# Fitting a nanobody to the surface of RelE

The site considered here on RelE, an addiction module toxin from Gammaproteobacteria, posed a problem of mixed chemistry. Its helices and strands placed hydrophobic side chains close to an aspartate and several lysines. A binder had to cover nonpolar surface without stripping water from charged groups and leaving them unpaired.

Target sequence: MANITQILQTPTFKKAVKKLHKNQKTDLDNAIKELMKEPLLGEQKKGDLSFLRVHKFKMVKQLTLLGYSYEDGTVTLELMALGSHENFYRDVKNIF

Starting nanobody (VHH) sequence: EVQLVESGGGVVQPGGSLRLSCAASGFTFSNYFMYWYRQAAGIERELIASIGIFGGTYYVDSVKGRFTISRDNSENTMYLQMNSLRAEDTGLYYCAKSRNGALAPGGPPPESDLVWGQGTLVTVSS

The two are predicted to dock like this:
């Protein structure tokens, strides 16, 4: 059973969050609530990105991708990237 | 040991302002959603505001526009700025955190999932 007690954030994720407006932060917090309850909800990526899970959600009506890592059976969720559908994978591959 | 200690309550006239504080210890404050509840005499505690890990806020309609919730993770402290106070705002104000990191989707968590402070009394009277 998932019992997330630790949230870590990469510098990339922190930069993305710093740019958000209040309504966007509310939607992000709601997405995090879902992941803390079901940390395997995001689609695990393949190949060089197999460390990454991606959760899709709406942030003020815009489809947004949240990249994170989680090992099943652990208590730590690491938030790695946040971005729009168009730029997300390019940015992730350039950074990680 | 988890501790939540509210302060800043007092007596104020209608239209006045108060700022409540909730000092937290015994857990990693920045990882938890935090809540303010209030309880008027003879009524169950009601959620009035919440603040998320990234600062997303929620307010019930009766306080929206008058109350502002905030948090300072470097000080392990949550705040409630209460402006334009009314007689119906009188009550005991509690801060709360989820017992575990997990939360139910949508809405306020069940009260059984919360850890509570002792409360600080706010009295609004002329």
């Amino acid at each position: 059973m998932a019992n997330i007690t630790q949230i870590l954030q990469t510098p990339t994720f922190k930069k993305a969050v710093k740019k958000l407006h209040k309504n966007q932060k509310t939607d992000l917090d709601n997405a995090i609530k879902e992941l803390m309850k079901e940390p395997l909800l995001g689609e695990q990526k393949k190949g060089d990105l197999s460390f990454l899970r991606v959760h899709k959600f709406k942030m003020v009506k815009q489809l947004t991708l949240l990249g994170y890592s989680y090992e099943d059976g652990t208590v730590t969720l690491e938030l790695m990237a946040l971005g729009s559908h168009e730029n997300f994978y390019r940015d992730v591959k350039n950074i990680f | 040991e988890v501790q939540l200690v509210e302060s800043g309550g007092g007596v104020v006239q209608p239209g006045g302002s108060l700022r409540l504080s909730c000092a937290a210890s015994g857990f990693t404050f920045s990882n938890y959603f935090m809540y303010w509840y209030r309880q008027a005499a003879g009524i169950e505690r009601e959620l009035i505001a919440s603040i998320g890990i990234f600062g997303g806020t929620y307010y019930v309609d009766s306080v929206k526009g008058r109350f502002t919730i905030s948090r300072d993770n470097s000080e392990n402290t949550m705040y409630l700025q209460m402006n334009s106070l009314r007689a119906e705002d009188t009550g005991l104000y509690y801060c709360a955190k989820s017992r575990n990191g997990a939360l139910a989707p949508g809405g306020p968590p069940p009260e059984s999932d919360l850890v509570w402070g002792q409360g600080t009394l706010v009295t609004v009277s002329s």

Residues are numbered sequentially along each chain, not by an antibody convention. All structures and effects on binding were computed rather than measured, with each verdict resting on a structure prediction model's assessment of the interface.

Of the nanobody's three binding loops, CDR2 made the most extensive initial contact. Its F54 lay against target Q9, F13, V17, L28, D29, I32 and L79, while the backbone from I53 to G56 hydrogen-bonded to target D29. In CDR1, N31 rested on target I7, and F33 on target D29 and K33. L103 in CDR3 also met target K33. All the mutations below were made in the nanobody.

## 1. Positions 100 and 105

Changing N to R at position 100 and P to G at position 105 weakened the modelled interaction. In CDR3, N100 had only grazed target N3, and P105 had no steady partner. The mutant could not be placed reliably on the target, so its contacts offered no explanation, and neither mutation could be blamed alone. The starting design was retained.

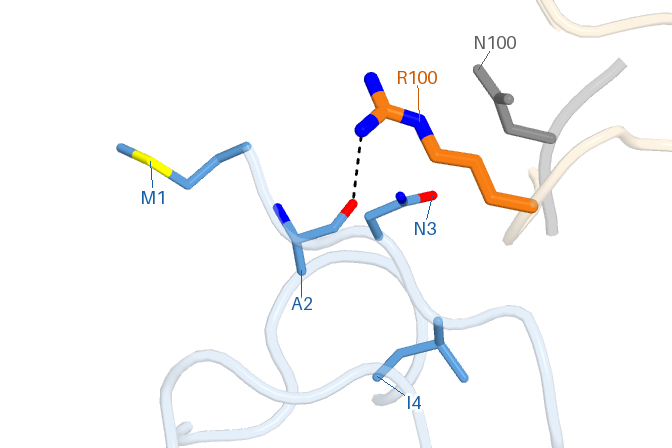
N to R at position 100 is shown near target M1, A2, N3 and I4, with the old side chain gray, the new one orange and target residues blue. Each close-up shows one of several predicted models, with close polar atoms joined by dashes; the discussion ignores those that don't recur across predictions.

## 2. Position 59

With Y to W at position 59, the design scored about level with the start. Neither aromatic side chain made steady contact from this CDR2 position, so the larger ring apparently covered nothing new. Y59 stayed.

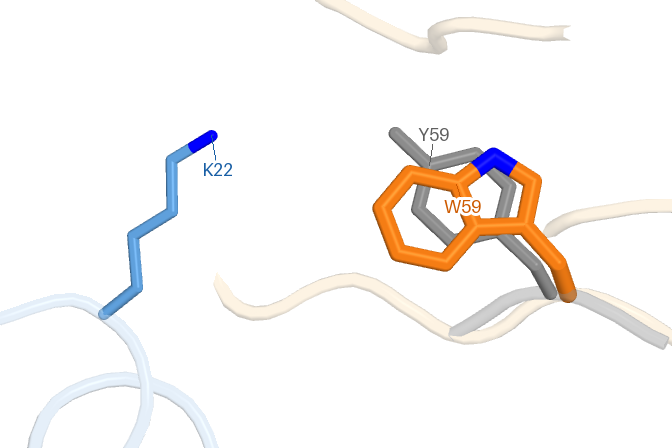
Y to W at position 59 is shown with target K22.

## 3. Positions 100 and 105

Pairing N to R at position 100 with P to A at position 105 gave a design that scored below the start, and it was dropped. The original residues had made little contact, and the mutant's placement was again uncertain. The arginine shared with design 1 was a reasonable suspect, since it added positive charge near a lysine-rich site, but it was never tested alone.

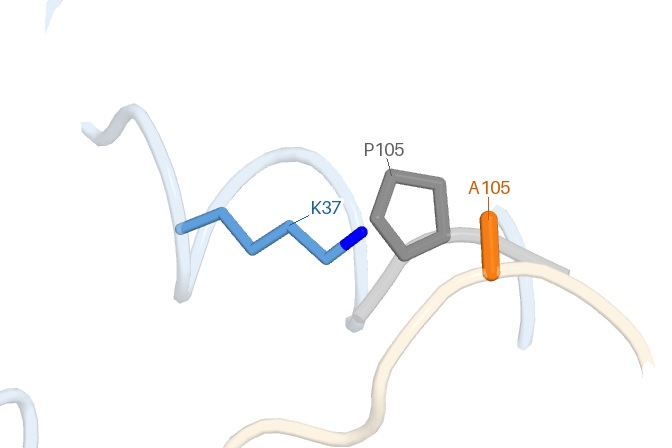
P to A at position 105 is shown with target K37.

## 4. Position 98

The modelled interaction grew stronger with S to D at position 98. Neither residue touched the target steadily, although nanobody N100 now settled against target N3. The new carboxylate may have complemented the positive charge of target K33 from a distance, or shifted CDR3. This became the best design so far, and D98 was carried forward.

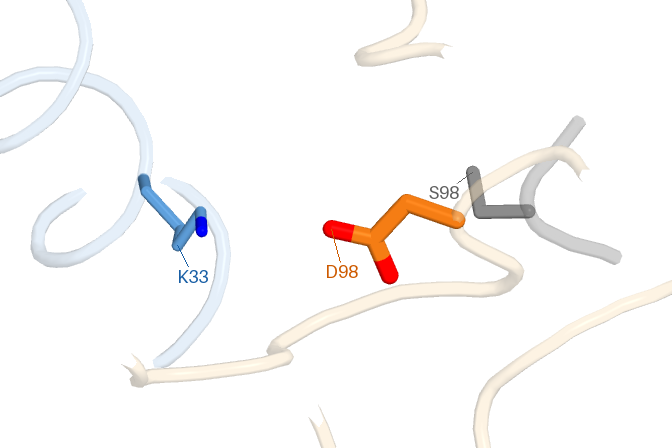
S to D at position 98 is shown with target K33.

## 5. Position 33

A design with F to I at position 33 scored far below the best design so far. Nanobody F33 had lain against D29 and K33 on a target helix, and without it no dependable binding arrangement emerged. A flat ring can support the long aliphatic stem of a lysine, which branched isoleucine probably did less well. F33 was kept.

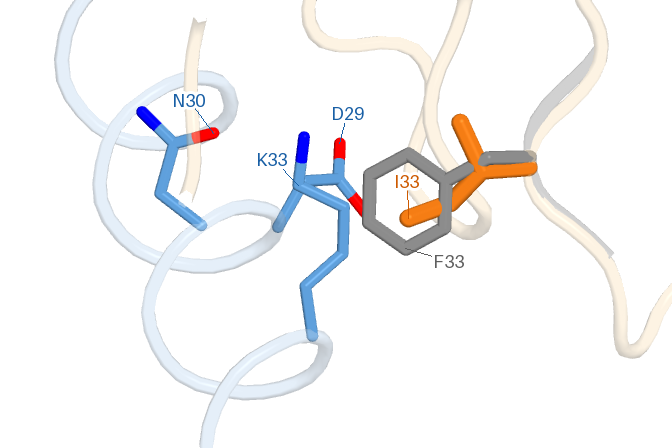
F to I at position 33 is shown with target D29, N30 and K33.

## 6. Positions 31 and 33

Together, N to L at position 31 and F to H at position 33 made the modelled interaction much weaker, and both were discarded. N31 had met target I7, and F33 target D29 and K33, but the replacements could not be located with confidence. The smaller, more polar histidine ring may have been a poor substitute, though its effect could not be separated from the leucine's.

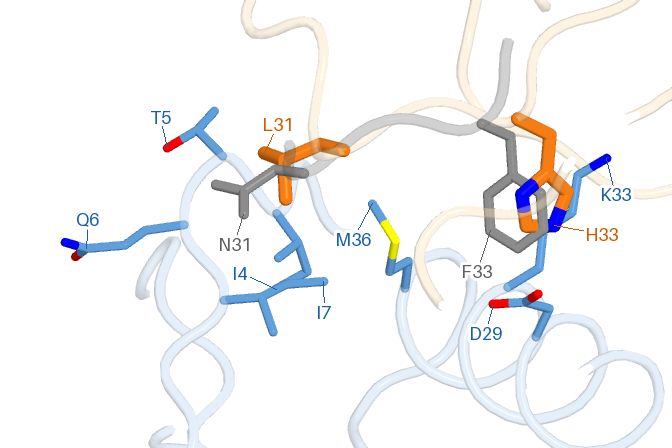
N to L at position 31 and F to H at position 33 are shown with target residues including I7, D29 and K33.

## 7. Position 105

Changing P to V at position 105 left the modelled interaction essentially unchanged. Valine reached target E34, whereas proline had no steady contact. A small hydrocarbon against a charged residue presumably offered little, and the mutation was not adopted.

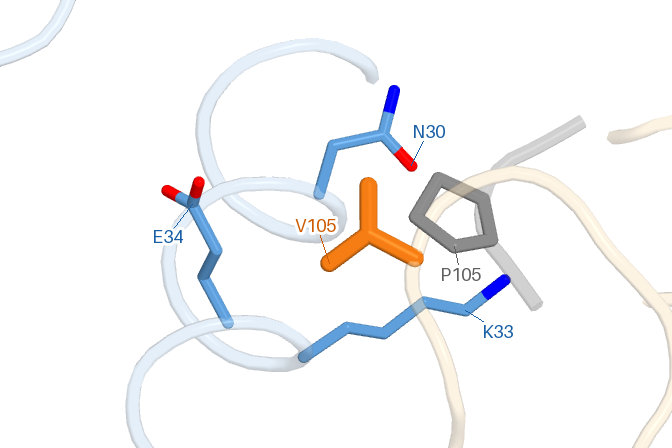
P to V at position 105 is shown near target N30, K33 and E34, with the old binder laid onto the new pose.

## 8. Positions 33 and 103

The combination of F to K at position 33 and L to W at position 103 scored far below the best design so far and was set aside. Both original side chains had rested on target K33, and the mutant had no reliable placement. The new lysine may have repelled target K33, or tryptophan may have crowded it. Every design lacking nanobody F33 had fared badly, although only design 5 isolated that loss.

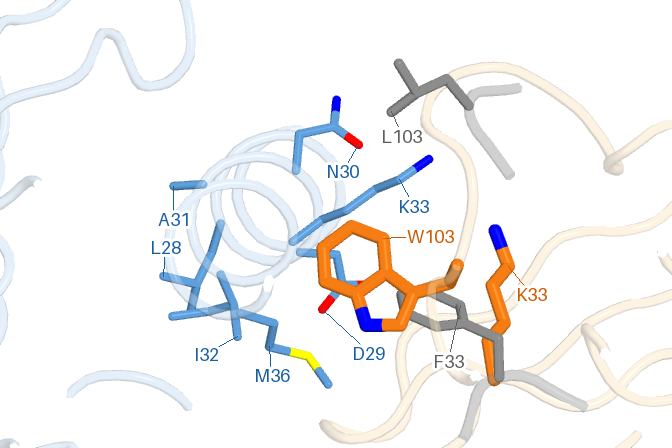
L to W at position 103 and F to K at position 33 are shown near target D29, I32, K33 and M36, with the old binder laid onto the new pose.

## 9. Positions 54 and 101

With F to L at position 54 and G to L at position 101, the modelled interaction became stronger. L54 gave up target Q9 and L79 but still met F13, V17, L28, D29 and I32, and kept its backbone hydrogen bond to D29. Where G101 had made no steady contact, L101 covered target I4, T5, I7 and M36. Elsewhere, nanobody T57 gained a backbone hydrogen bond to target T26, while N100 and L103 lost their respective contacts with target N3 and K33.

Burial of a largely nonpolar patch by L101 was a plausible source of the gain, but the two mutations were not tested separately. Both joined D98 in the best design so far.

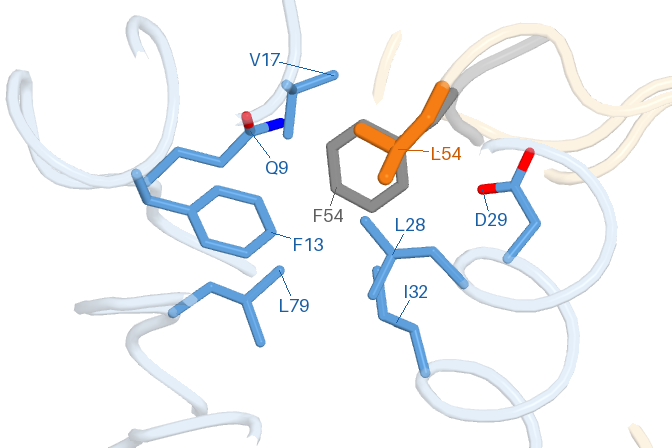
F to L at position 54 is shown with target Q9, F13, V17, L28, D29, I32 and L79.

## 10. Positions 98 and 101

Changing D to K at position 98 and L to D at position 101 greatly weakened the modelled interaction. D98 had brushed target K33, and L101 had covered the patch around target I4 and I7. The mutant's arrangement was uncertain, but either change could have hurt, one by bringing like charges together and the other by putting a carboxylate against nonpolar surface. Neither was kept.

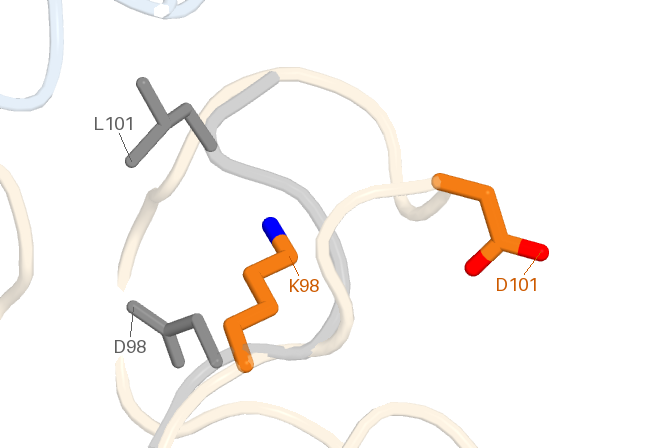
L to D at position 101 and D to K at position 98 are shown with the old binder laid onto the new pose and no target residue close enough to draw.

## 11. Position 102

The design with A to I at position 102 scored below the best design so far. Alanine had lightly touched target A2, N3 and K37, whereas isoleucine leaned on target M1, and nanobody P105 picked up target E34. These contacts did not explain the decline. A102 remained.

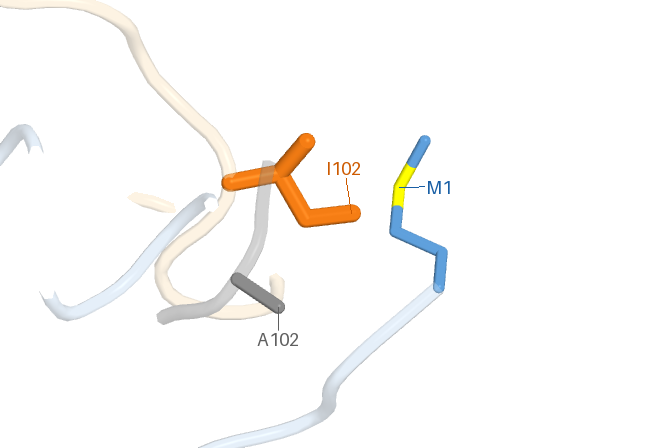
A to I at position 102 is shown near target M1, with the old binder laid onto the new pose.

## 12. Positions 102 and 104

After A to K at position 102 and A to Q at position 104, the modelled interaction was much weaker. K102 traded alanine's light contacts for target M1, Q104 grazed target K37 instead of K33, and nanobody L103 regained target K33. Extra positive charge near the target's lysines may have been costly, but the pairing left the cause open. Both alanines were retained.

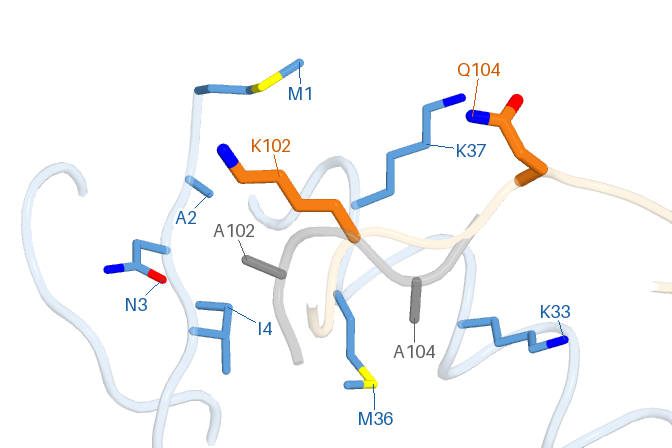
A to K at position 102 and A to Q at position 104 are shown with target residues including M1, K33 and K37.

## 13. Positions 54 and 104

A design combining L to F at position 54 with A to P at position 104 scored below the best design so far and was not kept. The restored phenylalanine recovered target Q9 and L79, while P104 skimmed target K37 as well as the K33 that alanine had brushed. Broader contact thus did not ensure a gain. Leucine may have fitted better at position 54, or proline may have constrained CDR3 unfavorably.

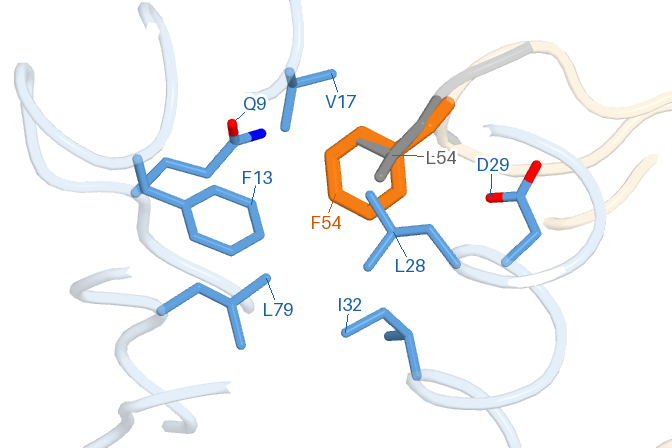
L to F at position 54 is shown with target Q9, F13, V17, L28, D29, I32 and L79.

## 14. Position 101

Changing L to F at position 101 weakened the modelled interaction. The ring held target I4 and M36 but lost T5 and I7. A new backbone hydrogen bond from nanobody L103 to target K37, and contact between P105 and target E34, did not compensate. This single mutation suggested that the patch selected for shape as well as hydrophobicity, and L101 stayed.

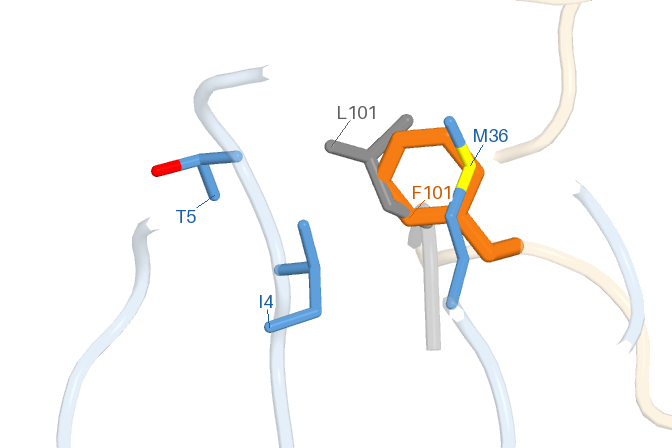
L to F at position 101 is shown near target I4, T5 and M36, with the old binder laid onto the new pose.

## 15. Position 98

With D to E at position 98, the design scored about the same as the best design so far. The longer side chain formed a salt bridge with target K33, which aspartate had only brushed, and nanobody P105 met target E34. Nearby negative charge may already have supplied the benefit, with direct pairing offset by the cost of shedding water. D98 was retained.

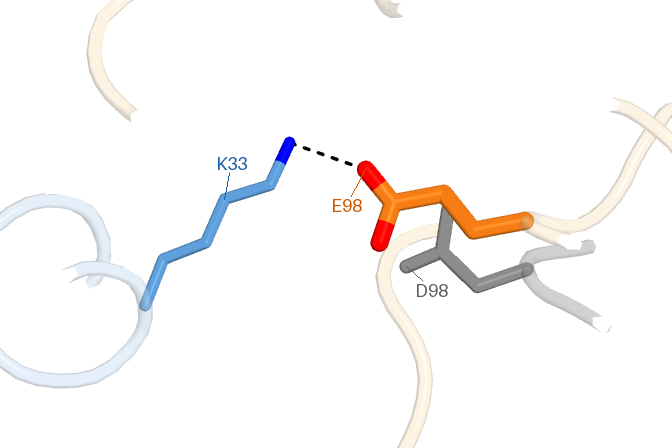
D to E at position 98 is shown with target K33.

## 16. Position 102

Changing A to Y at position 102 made no appreciable difference to the modelled interaction. Tyrosine lay against target M1, A2 and N3, in place of alanine's glancing contacts. Its tolerance argued against bulk alone as the trouble in design 11, while covering the target's chain end apparently earned little. The mutation was not carried forward.

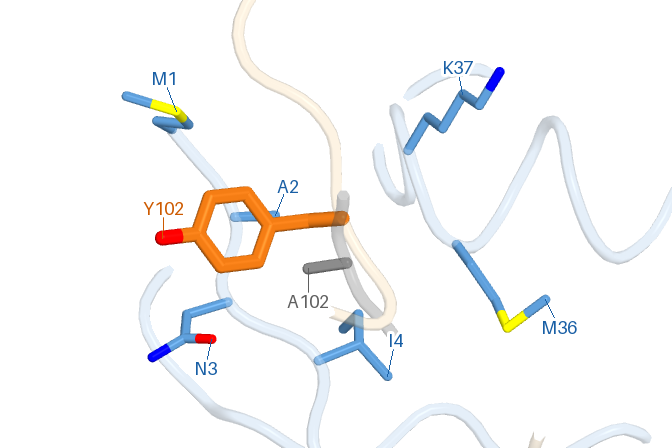
A to Y at position 102 is shown with target M1, A2, N3, I4, M36 and K37.

## 17. Position 105

On its own, P to G at position 105 strengthened the modelled interaction. Proline had grazed target K33, and glycine made only faint contact with target K33 and K37, so direct packing hardly explained the gain. Glycine's backbone freedom may have let CDR3 settle more comfortably. The same mutation had appeared in design 1, but with R100 and in a different background, showing why a losing pair need not condemn both members. G105 was kept in the new best design so far.

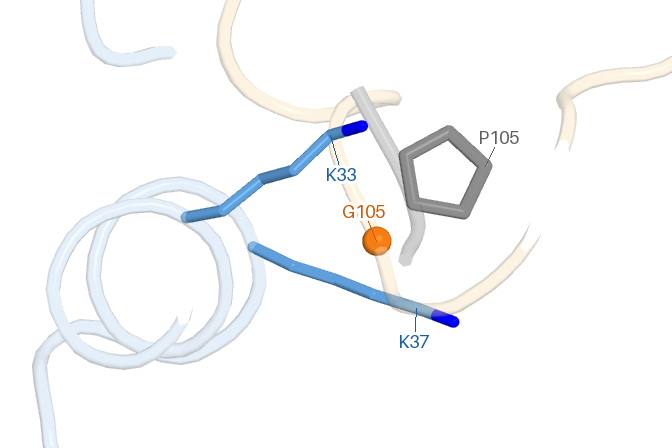
P to G at position 105 is shown with target K33 and K37.

## 18. Position 53

The design with I to R at position 53 scored far below the best design so far and was rejected. I53 had nestled against target I32 and M36 while its backbone hydrogen-bonded to target D29. With arginine, the complex could not be modelled confidently. A long, charged side chain probably suited this nonpolar spot poorly and may have disturbed the neighboring backbone bonds.

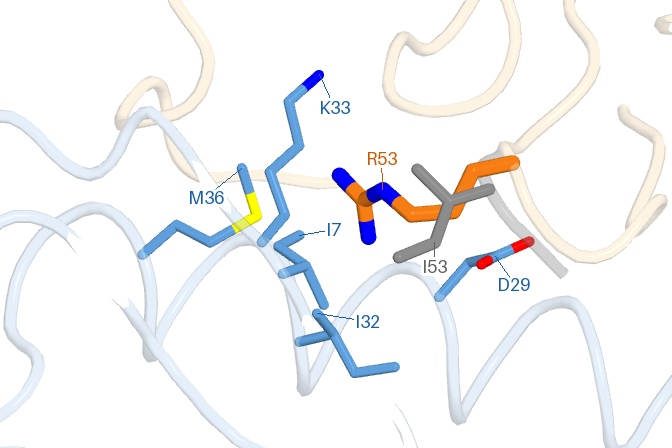
I to R at position 53 is shown with target I7, D29, I32, K33 and M36.

## The final design and the target's preferences

Design 17 was the best overall. It carried F to L at position 54, S to D at position 98, G to L at position 101 and P to G at position 105. It scored far above the start, and its interface was predicted with moderate confidence.

Final sequence: EVQLVESGGGVVQPGGSLRLSCAASGFTFSNYFMYWYRQAAGIERELIASIGILGGTYYVDSVKGRFTISRDNSENTMYLQMNSLRAEDTGLYYCAKDRNLALAGGGPPPESDLVWGQGTLVTVSS

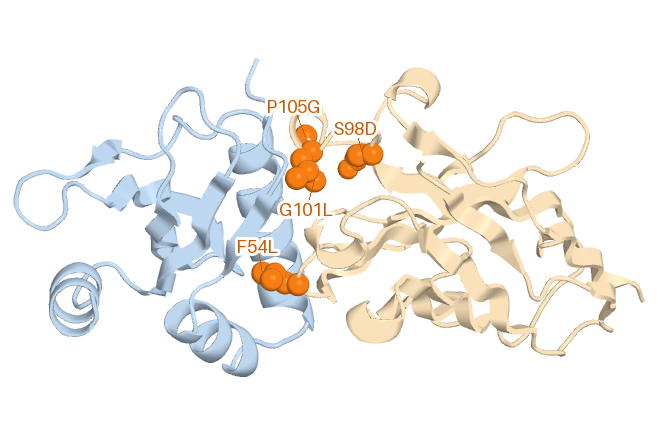
The whole final complex is shown with the target pale blue, the binder pale orange and the side chains that differ from the start as orange spheres.

The predictions favored a binder whose CDR2 backbone hydrogen-bonded to target D29 through positions 53 to 56, and to target T26 through position 57. Aliphatic side chains covered the nonpolar surface: I53 on target I32 and M36, L54 among target F13, V17, L28 and I32, and L101 on target I4, T5 and I7. In CDR1, N31 met target I7, the F33 ring lay over target D29 and K33, and Y35 hydrogen-bonded to target K33. In CDR3, the predictions also favored an acidic residue at position 98 and glycine at position 105.

They disfavored replacing F33, putting arginine at position 53 and enlarging L101 to phenylalanine. Every design that introduced lysine or arginine scored lower, although most carried a second mutation. Larger side chains at positions 59 and 102 brought no predicted gain, so well-fitted nonpolar contacts and compatible charge appeared to matter more than extra contact at the edge of the site.